# Designing an antibody against YozE

The target is the UPF0346 protein YozE: MKSFYHYLLKYRHPKPKDSISEFANQAYEDHSFPKTSTDYHEISSYLELNADYLHTMATFDEAWDQYESEVHGR

The starting antibody Fv, with each chain numbered sequentially: VH: EVQLVQSGAEVKKPGSSVKVSCKASGGTFRDSAFSWVRQAPGQGLEWMGGIINILGTPNYAQKFQGRVTITADESTSTAYMELSSLRSEDTAVYYCARKQPGRERRYIWGQGTLVTVSS VL: NFMLTQPHSVSESPGKTVTISCTRSSGSIITNGVYWYQQRPGSAPTTVIYRGDTRPSGVPDRFSGSIDSSSNSASLTISGLKTEDEADYYCQSRDRSSNIRVFGGGTKLTVL

Predicted structure:
């Protein structure tokens, strides 16, 4: 199963135009991001405690909903 | 209101170790993160390290690497900080601070534990 | 590694407004990475601003936080100063490469 981090990387862009692209760029620079995790609570806890680059958790929740839909075929 | 209760004050000799406990109540302990922060008399706050319980790996400030051990015990809902090879400069109040994911994502602080290192 | 620089002390009269700065020495200061703590004498710190600009419940709305990217700094602003606001104030931010936390040196606020 693809991890959330690796899913998120597809949104990276040299000139980000939206919050998810900005999130992806910043997460890539975050050396401590849990790169293998597929667990919402692990990643949510990490982001709430460490993600100084994430303006709102709504951005994460939106990206997570898309990831969950893709990995579960919804 | 108080959600963290730390162990009592300790007097230690140089070269010994101290282990401070931080008993948490409320919320889900597994989802919490703990930070340990100390404050020497008349000084500012100094971050020592922390742990994200669900991930299990502690992270330490470089100054304390090799002397500090931070753990969390889910069965007793208690976080611990152990500092070894104590010296007089380690005399301080030691705080635990807890952060949870959810509606309000701020640190709640324990009452502090005074550790005095003297001969 | 970076440092967070705060003024050592500030003072202002009751009813007035004070701003406490927190300047990051290297790397960009990021809104969601900034926390502010109040510590009254003899007490544990309490969080007054988290994630740069958000107040926990129970913190008066006269406390606000902001970021100025051009000066690479954060600010804590306290309006309508009360004598109970007399305390030490600390900012905190994270180093993404090492995942350590850095505190500012603290600012003693005197309300005269």
């Amino acid at each position: 199963m693809k991890s959330f981090y690796h899913y998120l990387l597809k949104y990276r862009h040299p000139k980000p135009k939206d919050s998810i692209s900005e999130f992806a760029n910043q997460a890539y620079e975050d050396h401590s991001f849990p790169k293998t995790s597929t667990d919402y609570h692990e990643i949510s806890s990490y982001l709430e405690l460490n993600a100084d680059y994430l303006h709102t958790m709504a951005t994460f929740d939106e990206a997570w909903d898309q990831y969950e839909s893709e990995v579960h075929g919804r | 209101e108080v959600q963290l209760v730390q162990s009592g004050a300790e007097v230690k000799k140089p070269g010994s170790s101290v282990k401070v406990s931080c008993k948490a109540s409320g919320g889900t302990f597994r989802d919490s993160a703990f930070s340990w922060v100390r404050q020497a008399p008349g000084q500012g706050l100094e971050w020592m390290g922390g742990i994200i319980n669900i991930l299990g790996t502690p992270n330490y400030a470089q100054k304390f690497q090799g002397r500090v051990t931070i753990t969390a015990d889910e069965s007793t809902s208690t976080a611990y900080m152990e500092l070894s090879s104590l010296r007089s400069e380690d005399t301080a109040v030691y705080y635990c601070a807890r952060k949870q994911p959810g509606r309000e994502r701020r640190y709640i602080w324990g009452q502090g534990t005074l550790v005095t290192v003297s001969s | 590694n970076f440092m967070l620089t705060q003024p050592h002390s500030v003072s202002e009269s009751p009813g007035k407004t004070v701003t406490i700065s927190c300047t990051r020495s290297s790397g960009s200061i990021i809104t969601n990475g900034v926390y502010w703590y109040q510590q009254r004498p003899g007490s544990a710190p309490t969080t007054v601003i988290y994630r740069g600009d958000t107040r926990p419940s129970g913190v008066p709305d006269r406390f606000s936080g902001s970021i100025d990217s051009s000066s690479n700094s954060a600010s804590l602003t306290i309006s309508g100063l009360k004598t109970e606001d007399e305390a030490d104030y600390y900012c905190q931010s994270r180093d993404r490469s090492s995942n350590i936390r850095v505190f500012g040196g603290g600012t003693k606020l005197t309300v005269l």

Every structure and outcome here is a computed prediction, with no laboratory measurement behind it.

## Step 1

Where does heavy-chain Lys99Trp/Pro101Tyr stand relative to the starting design?

Prediction: Behind it, so the start remains the running best.

In CDR-H3, Lys99 hydrogen-bonds to the backbone of target Glu48 and rests against Leu49, while heavy-chain Pro101 meets target Ser45 and Glu48. The mutant cannot be placed reliably. The aromatic rings may crowd this helix, but neither can be blamed alone.

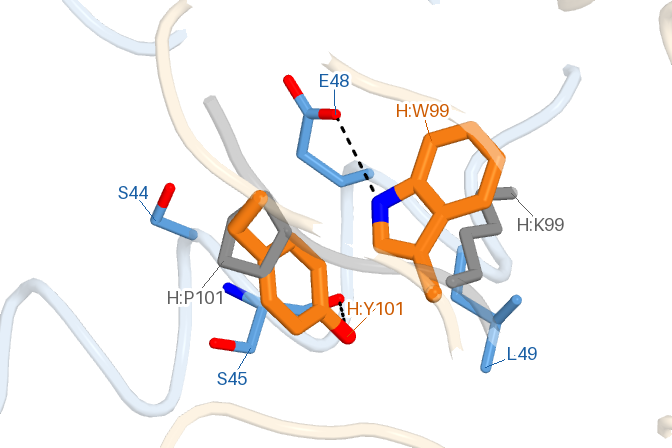
Heavy-chain Lys99Trp/Pro101Tyr near target Ser45, Glu48 and Leu49, with old side chains gray, new ones orange and target residues blue. Each close-up shows one of several predicted models, with close polar atoms joined by dashes; some don't hold up in repeat predictions, and the text doesn't count them.

## Step 2

Is heavy-chain Pro101Ala an improvement on the running best?

Prediction: Yes, an improvement, and it is kept.

Alanine lies against target Glu48 and Leu49, where proline met Ser45 and Glu48. Heavy-chain Asp31 gains hydrogen bonds to target His41 and Ser45, and heavy-chain Ile52 reaches target Asn50. Removing the rigid ring may let the loops settle better along the helix.

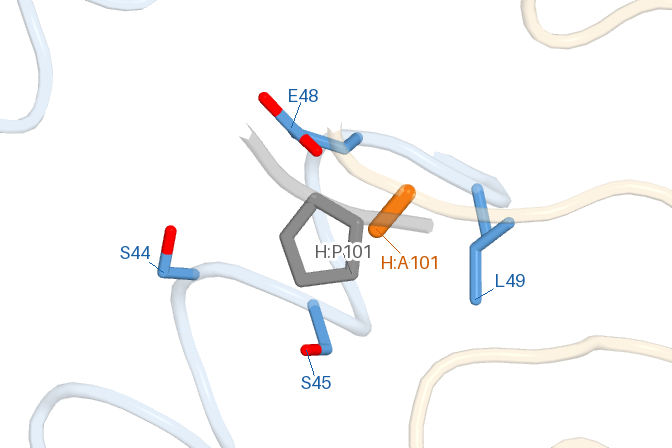
Heavy-chain Pro101Ala beside target Ser45, Glu48 and Leu49.

## Step 3

Is light-chain Arg96Ile likely to reinforce the interaction?

Prediction: Yes, likely reinforced, and the mutation carries forward.

This CDR-L3 position gives up a hydrogen bond to target Gln26, keeps touching Tyr53 and now meets Asp30. A side chain shorter than arginine may fit these target loops more easily, outweighing the heavy-chain contacts lost elsewhere.

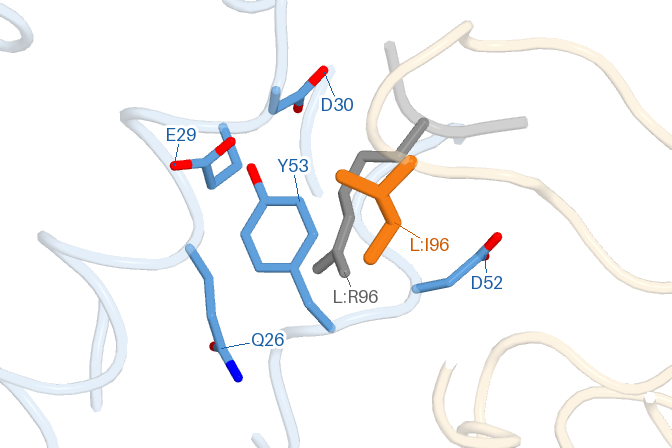
Light-chain Arg96Ile among target Gln26, Asp30 and Tyr53.

## Step 4

Is heavy-chain Ser32Tyr affinity-enhancing, affinity-reducing or affinity-neutral?

Prediction: Affinity-reducing, so serine stays.

In CDR-H1, serine only grazes target Leu49, and tyrosine finds no lasting partner. Some contacts appear elsewhere, but light-chain Ile96 loses target Tyr53. The large ring may disturb how the antibody sits.

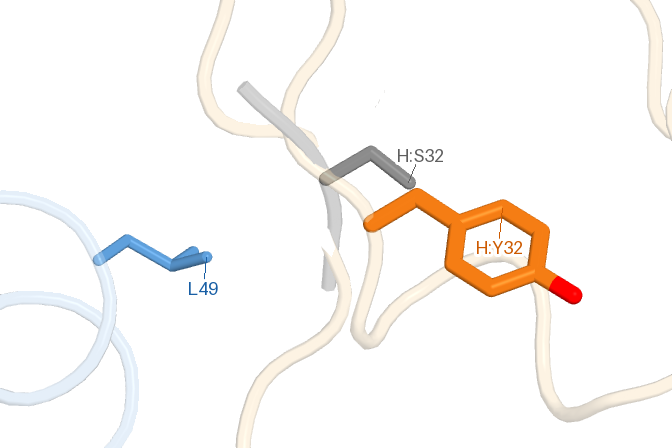
Heavy-chain Ser32Tyr near target Leu49.

## Step 5

Where does light-chain Ile96Glu stand relative to the running best?

Prediction: Level with it, and isoleucine is retained.

Isoleucine's contacts with target Asp30 and Tyr53 give way to backbone hydrogen bonds with His31 and Ser32. Since an acidic and a hydrophobic residue do about equally well, the gain in step 3 may owe more to removing arginine than to adding hydrophobic surface.

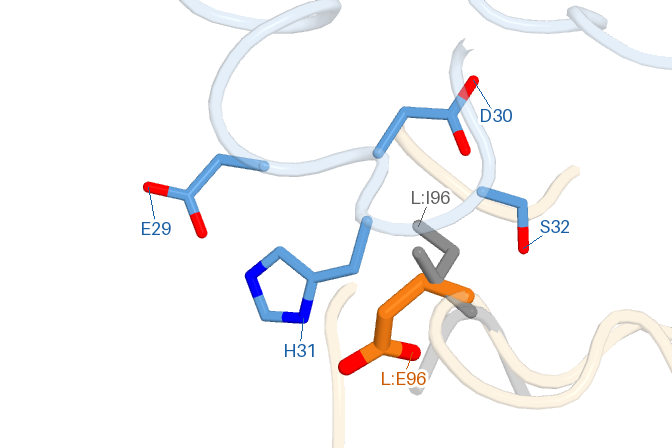
Light-chain Ile96Glu near target Asp30, His31 and Ser32, with the old binder laid onto the new pose.

## Step 6

Does light-chain Arg94Lys improve on the running best?

Prediction: No, roughly equal, so arginine stays.

This CDR-L3 arginine forms a salt bridge with target Asp30 and a hydrogen bond to the Asn50 backbone. Lysine keeps that bond and pairs with target Asp52 instead. With acidic partners on hand, either positive side chain seems to serve.

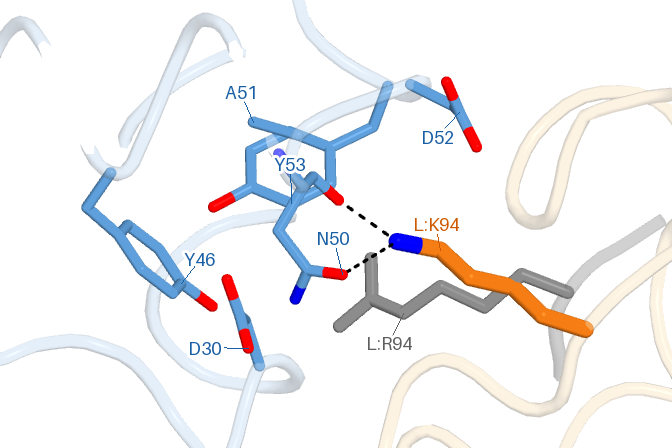
Light-chain Arg94Lys among target Asp30, Asn50 and Asp52.

## Step 7

Is the interaction likely to be reinforced by heavy-chain Ala101Pro?

Prediction: No, likely undermined, and alanine remains.

In the running best, alanine touches target Ser45, Glu48 and Leu49, whereas proline misses Leu49. This reversal agrees with step 2, plausibly because proline restricts the loop's backbone.

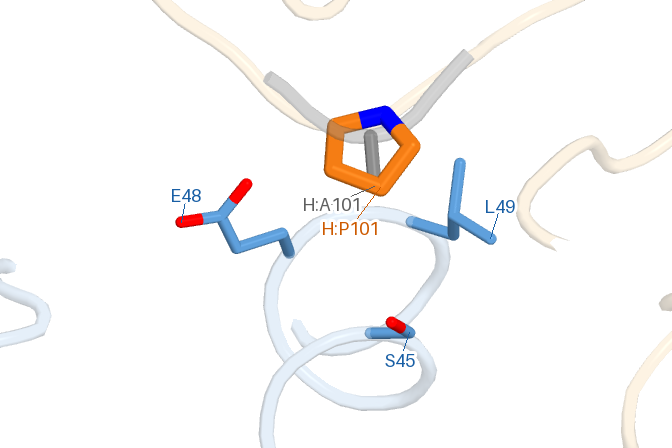
Heavy-chain Ala101Pro beside target Ser45, Glu48 and Leu49.

## Step 8

Does heavy-chain Asp31Arg enhance affinity, reduce it or leave it unchanged?

Prediction: Affinity-neutral, and it is not adopted.

The CDR-H1 aspartate hydrogen-bonds to target His41. Arginine instead bonds to target Ser45 and forms a salt bridge with Glu48. The charge reversal is probably tolerated because the helix offers each side chain its own polar partners.

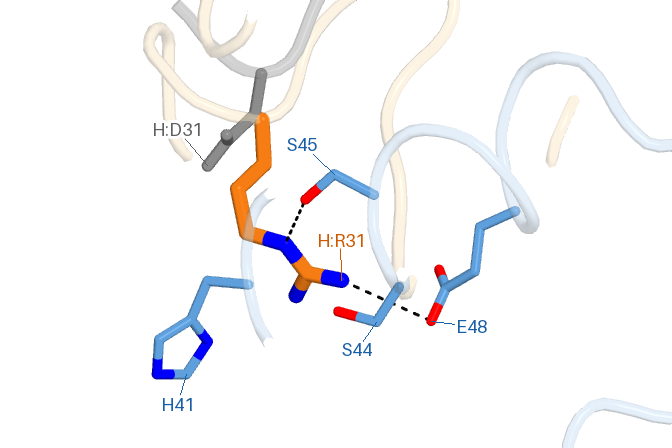
Heavy-chain Asp31Arg near target His41, Ser45 and Glu48.

## Step 9

How does heavy-chain Gly102Arg/Arg105Lys compare with the running best?

Prediction: Ahead of it, and both mutations are kept.

In CDR-H3, Arg102 preserves glycine's backbone hydrogen bond to target Glu48 and adds bonds to Ser44 and Ser45. Heavy-chain Lys105 forms a salt bridge with target Glu48, which its predecessor only leans against. Both plausibly suit this polar, acidic stretch, though their contributions cannot be separated.

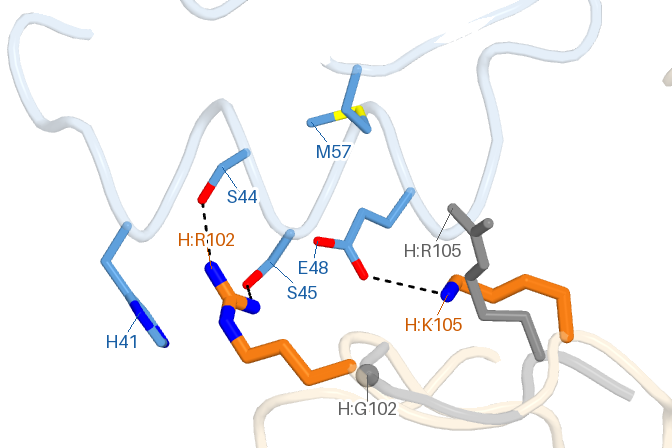
Heavy-chain Gly102Arg/Arg105Lys beside target Ser44, Ser45 and Glu48.

## Step 10

Is heavy-chain Lys99Ala an improvement on the running best?

Prediction: No, a step backward, so lysine stays.

Lysine lies along target Leu49 and hydrogen-bonds to its backbone, while alanine hardly reaches it. The salt bridge from heavy-chain Lys105 to target Glu48 also disappears. New light-chain contacts apparently cannot replace a long side chain with a hydrogen-bonding tip.

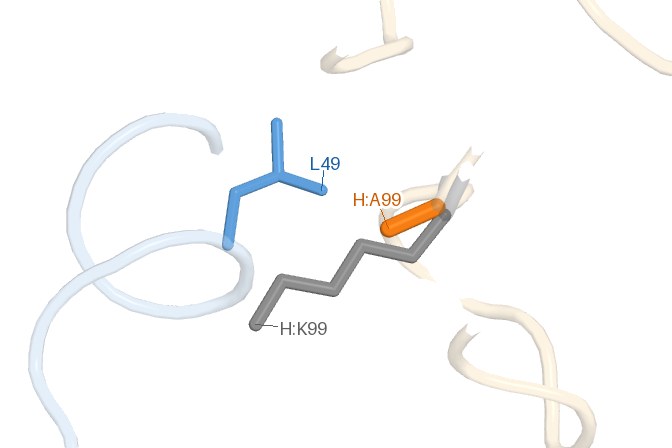
Heavy-chain Lys99Ala near target Leu49.

## Step 11

Is heavy-chain Ala33Tyr/Leu55Ile likely to reinforce the interaction?

Prediction: Yes, likely reinforced, and the pair carries forward.

Tyr33 in CDR-H1 meets target Leu49, as alanine did. Ile55 in CDR-H2 keeps leucine's contacts with target Glu42 and Tyr46 and adds Pro34. Among other shifts, heavy-chain Arg102 gains a salt bridge with target Glu48. A snugger hydrophobic fit may be responsible, but neither mutation is tested alone.

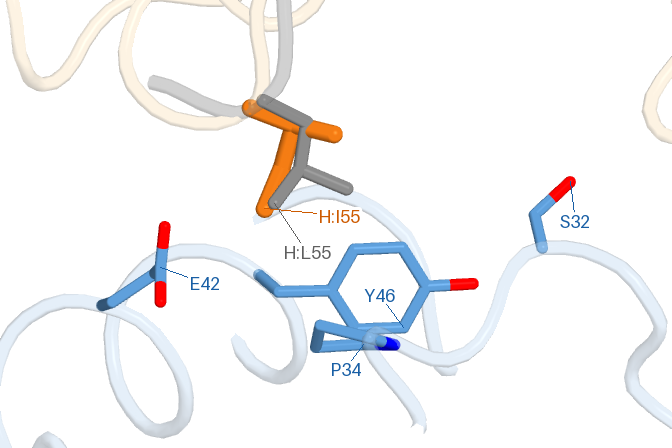
Heavy-chain Leu55Ile among target Pro34, Glu42 and Tyr46.

## Step 12

In this newer background, is heavy-chain Ala101Pro affinity-enhancing, affinity-reducing or affinity-neutral?

Prediction: Strongly affinity-reducing, so alanine is retained.

Proline keeps target Glu48 and Leu49 but loses Ser45, so missing Leu49 cannot be the general explanation. Heavy-chain Asp31, Ile52 and Ile55 also lose contact with target Ser45, Asn50 and Tyr46, respectively. This suggests that a constrained CDR-H3 unsettles the neighbouring loops.

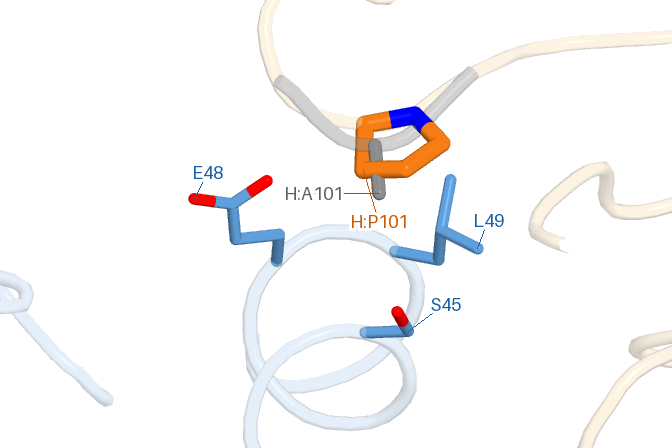
Heavy-chain Ala101Pro with target Ser45, Glu48 and Leu49.

## Step 13

Where does heavy-chain Ser32Ile stand against the running best?

Prediction: Behind it, and serine remains.

Serine's faint contact with target Leu49 is replaced by nothing stable, and contacts elsewhere shift in both directions. Together with step 4, this suggests the position accommodates bulk poorly, whether aromatic or branched.

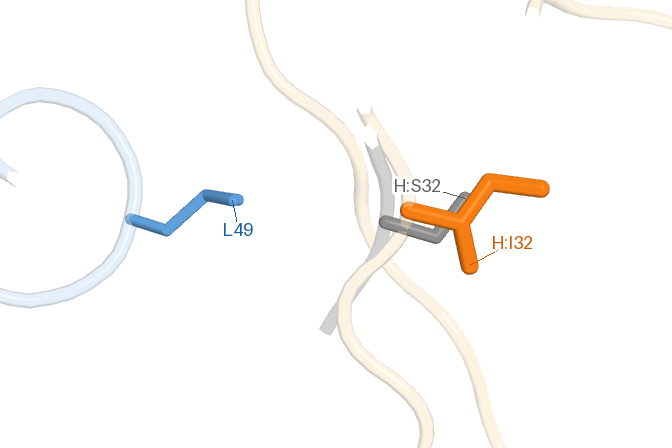
Heavy-chain Ser32Ile near target Leu49.

## Step 14

Does heavy-chain Thr28Ser/Asn53Val, together with light-chain Asn99Asp, improve on the running best?

Prediction: Yes, an improvement, and all three are kept.

Neither heavy-chain position touches the target consistently, before or after. Light-chain Asp99 keeps asparagine's hydrogen bond to target Ser32 but loses the one to Asn50. Nearby, light-chain Ile96 gains a backbone hydrogen bond with target His31 and contact with Asp52. The benefit may be indirect, and the contacts do not reveal which mutation supplies it.

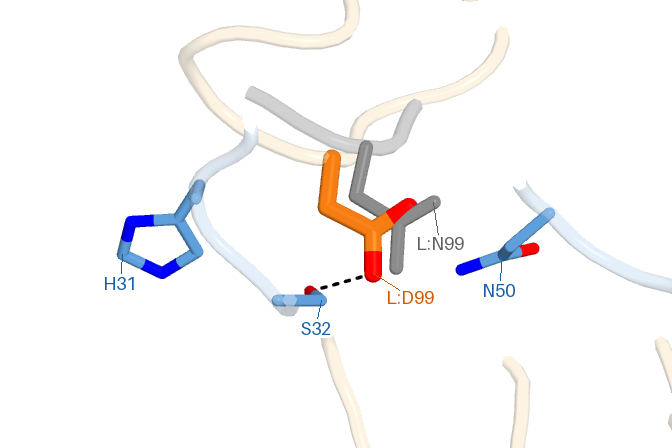
Light-chain Asn99Asp near target His31, Ser32 and Asn50.

## Step 15

Is light-chain Ser97Gln likely to reinforce the interaction?

Prediction: No, likely left as is, so serine stays.

This CDR-L3 serine only brushes target Glu29 and His31. The longer glutamine hydrogen-bonds to Glu29, but light-chain Ile96 loses its backbone bond with target His31. Gains and losses may cancel.

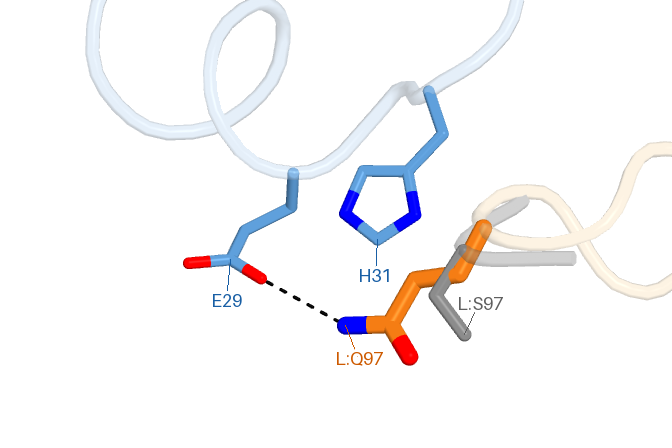
Light-chain Ser97Gln beside target Glu29 and His31.

## Step 16

Is heavy-chain Asp31Asn with light-chain Ser98Leu affinity-enhancing, affinity-reducing or affinity-neutral?

Prediction: Affinity-reducing, and neither is adopted.

Asparagine keeps aspartate's hydrogen bond to target Ser45 but loses His41. In CDR-L3, serine skims target His31, while leucine has no steady partner. The lost bond or an unpartnered hydrophobic side chain could each explain the decline.

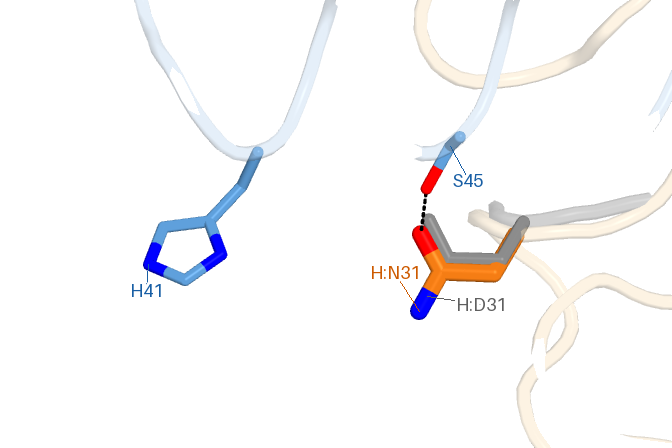
Heavy-chain Asp31Asn near target His41 and Ser45.

## What this target wants from a binder

The overall best is the design from step 14: VH: EVQLVQSGAEVKKPGSSVKVSCKASGGSFRDSYFSWVRQAPGQGLEWMGGIIVIIGTPNYAQKFQGRVTITADESTSTAYMELSSLRSEDTAVYYCARKQARREKRYIWGQGTLVTVSS VL: NFMLTQPHSVSESPGKTVTISCTRSSGSIITNGVYWYQQRPGSAPTTVIYRGDTRPSGVPDRFSGSIDSSSNSASLTISGLKTEDEADYYCQSRDISSDIRVFGGGTKLTVL

It carries heavy-chain Thr28Ser/Ala33Tyr/Asn53Val/Leu55Ile/Pro101Ala/Gly102Arg/Arg105Lys and light-chain Arg96Ile/Asn99Asp. It is predicted to bind far better than the start, with a confidently modelled interface.

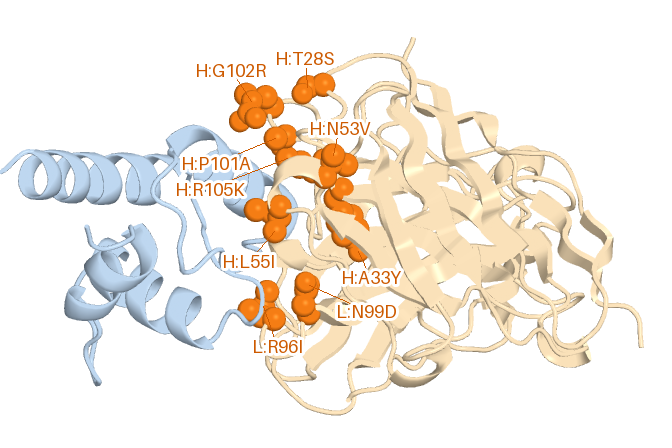
The final complex, with the target pale blue, the binder pale orange and side chains that differ from the start as orange spheres.

Around target Ser45, Glu48 and Leu49, the predictions favor long, positive side chains at heavy-chain 99, 102 and 105, with alanine at 101. They favor hydrophobic cover for target Pro34, Tyr46 and Leu49, supplied by heavy-chain Tyr33, Ile52 and Ile55. Heavy-chain 31 can engage the helix with either aspartate or arginine.

Along the target's loops, they favor retaining a positive residue at light-chain 94, near target Asp30 and Asp52. Isoleucine or glutamate suits light-chain 96, and light-chain Asp99 provides a hydrogen bond to target Ser32.

The predictions argue against arginine at light-chain 96 and, on the heavy chain, against bulk at 32, alanine at 99, paired aromatics at 99 and 101, and above all proline at 101.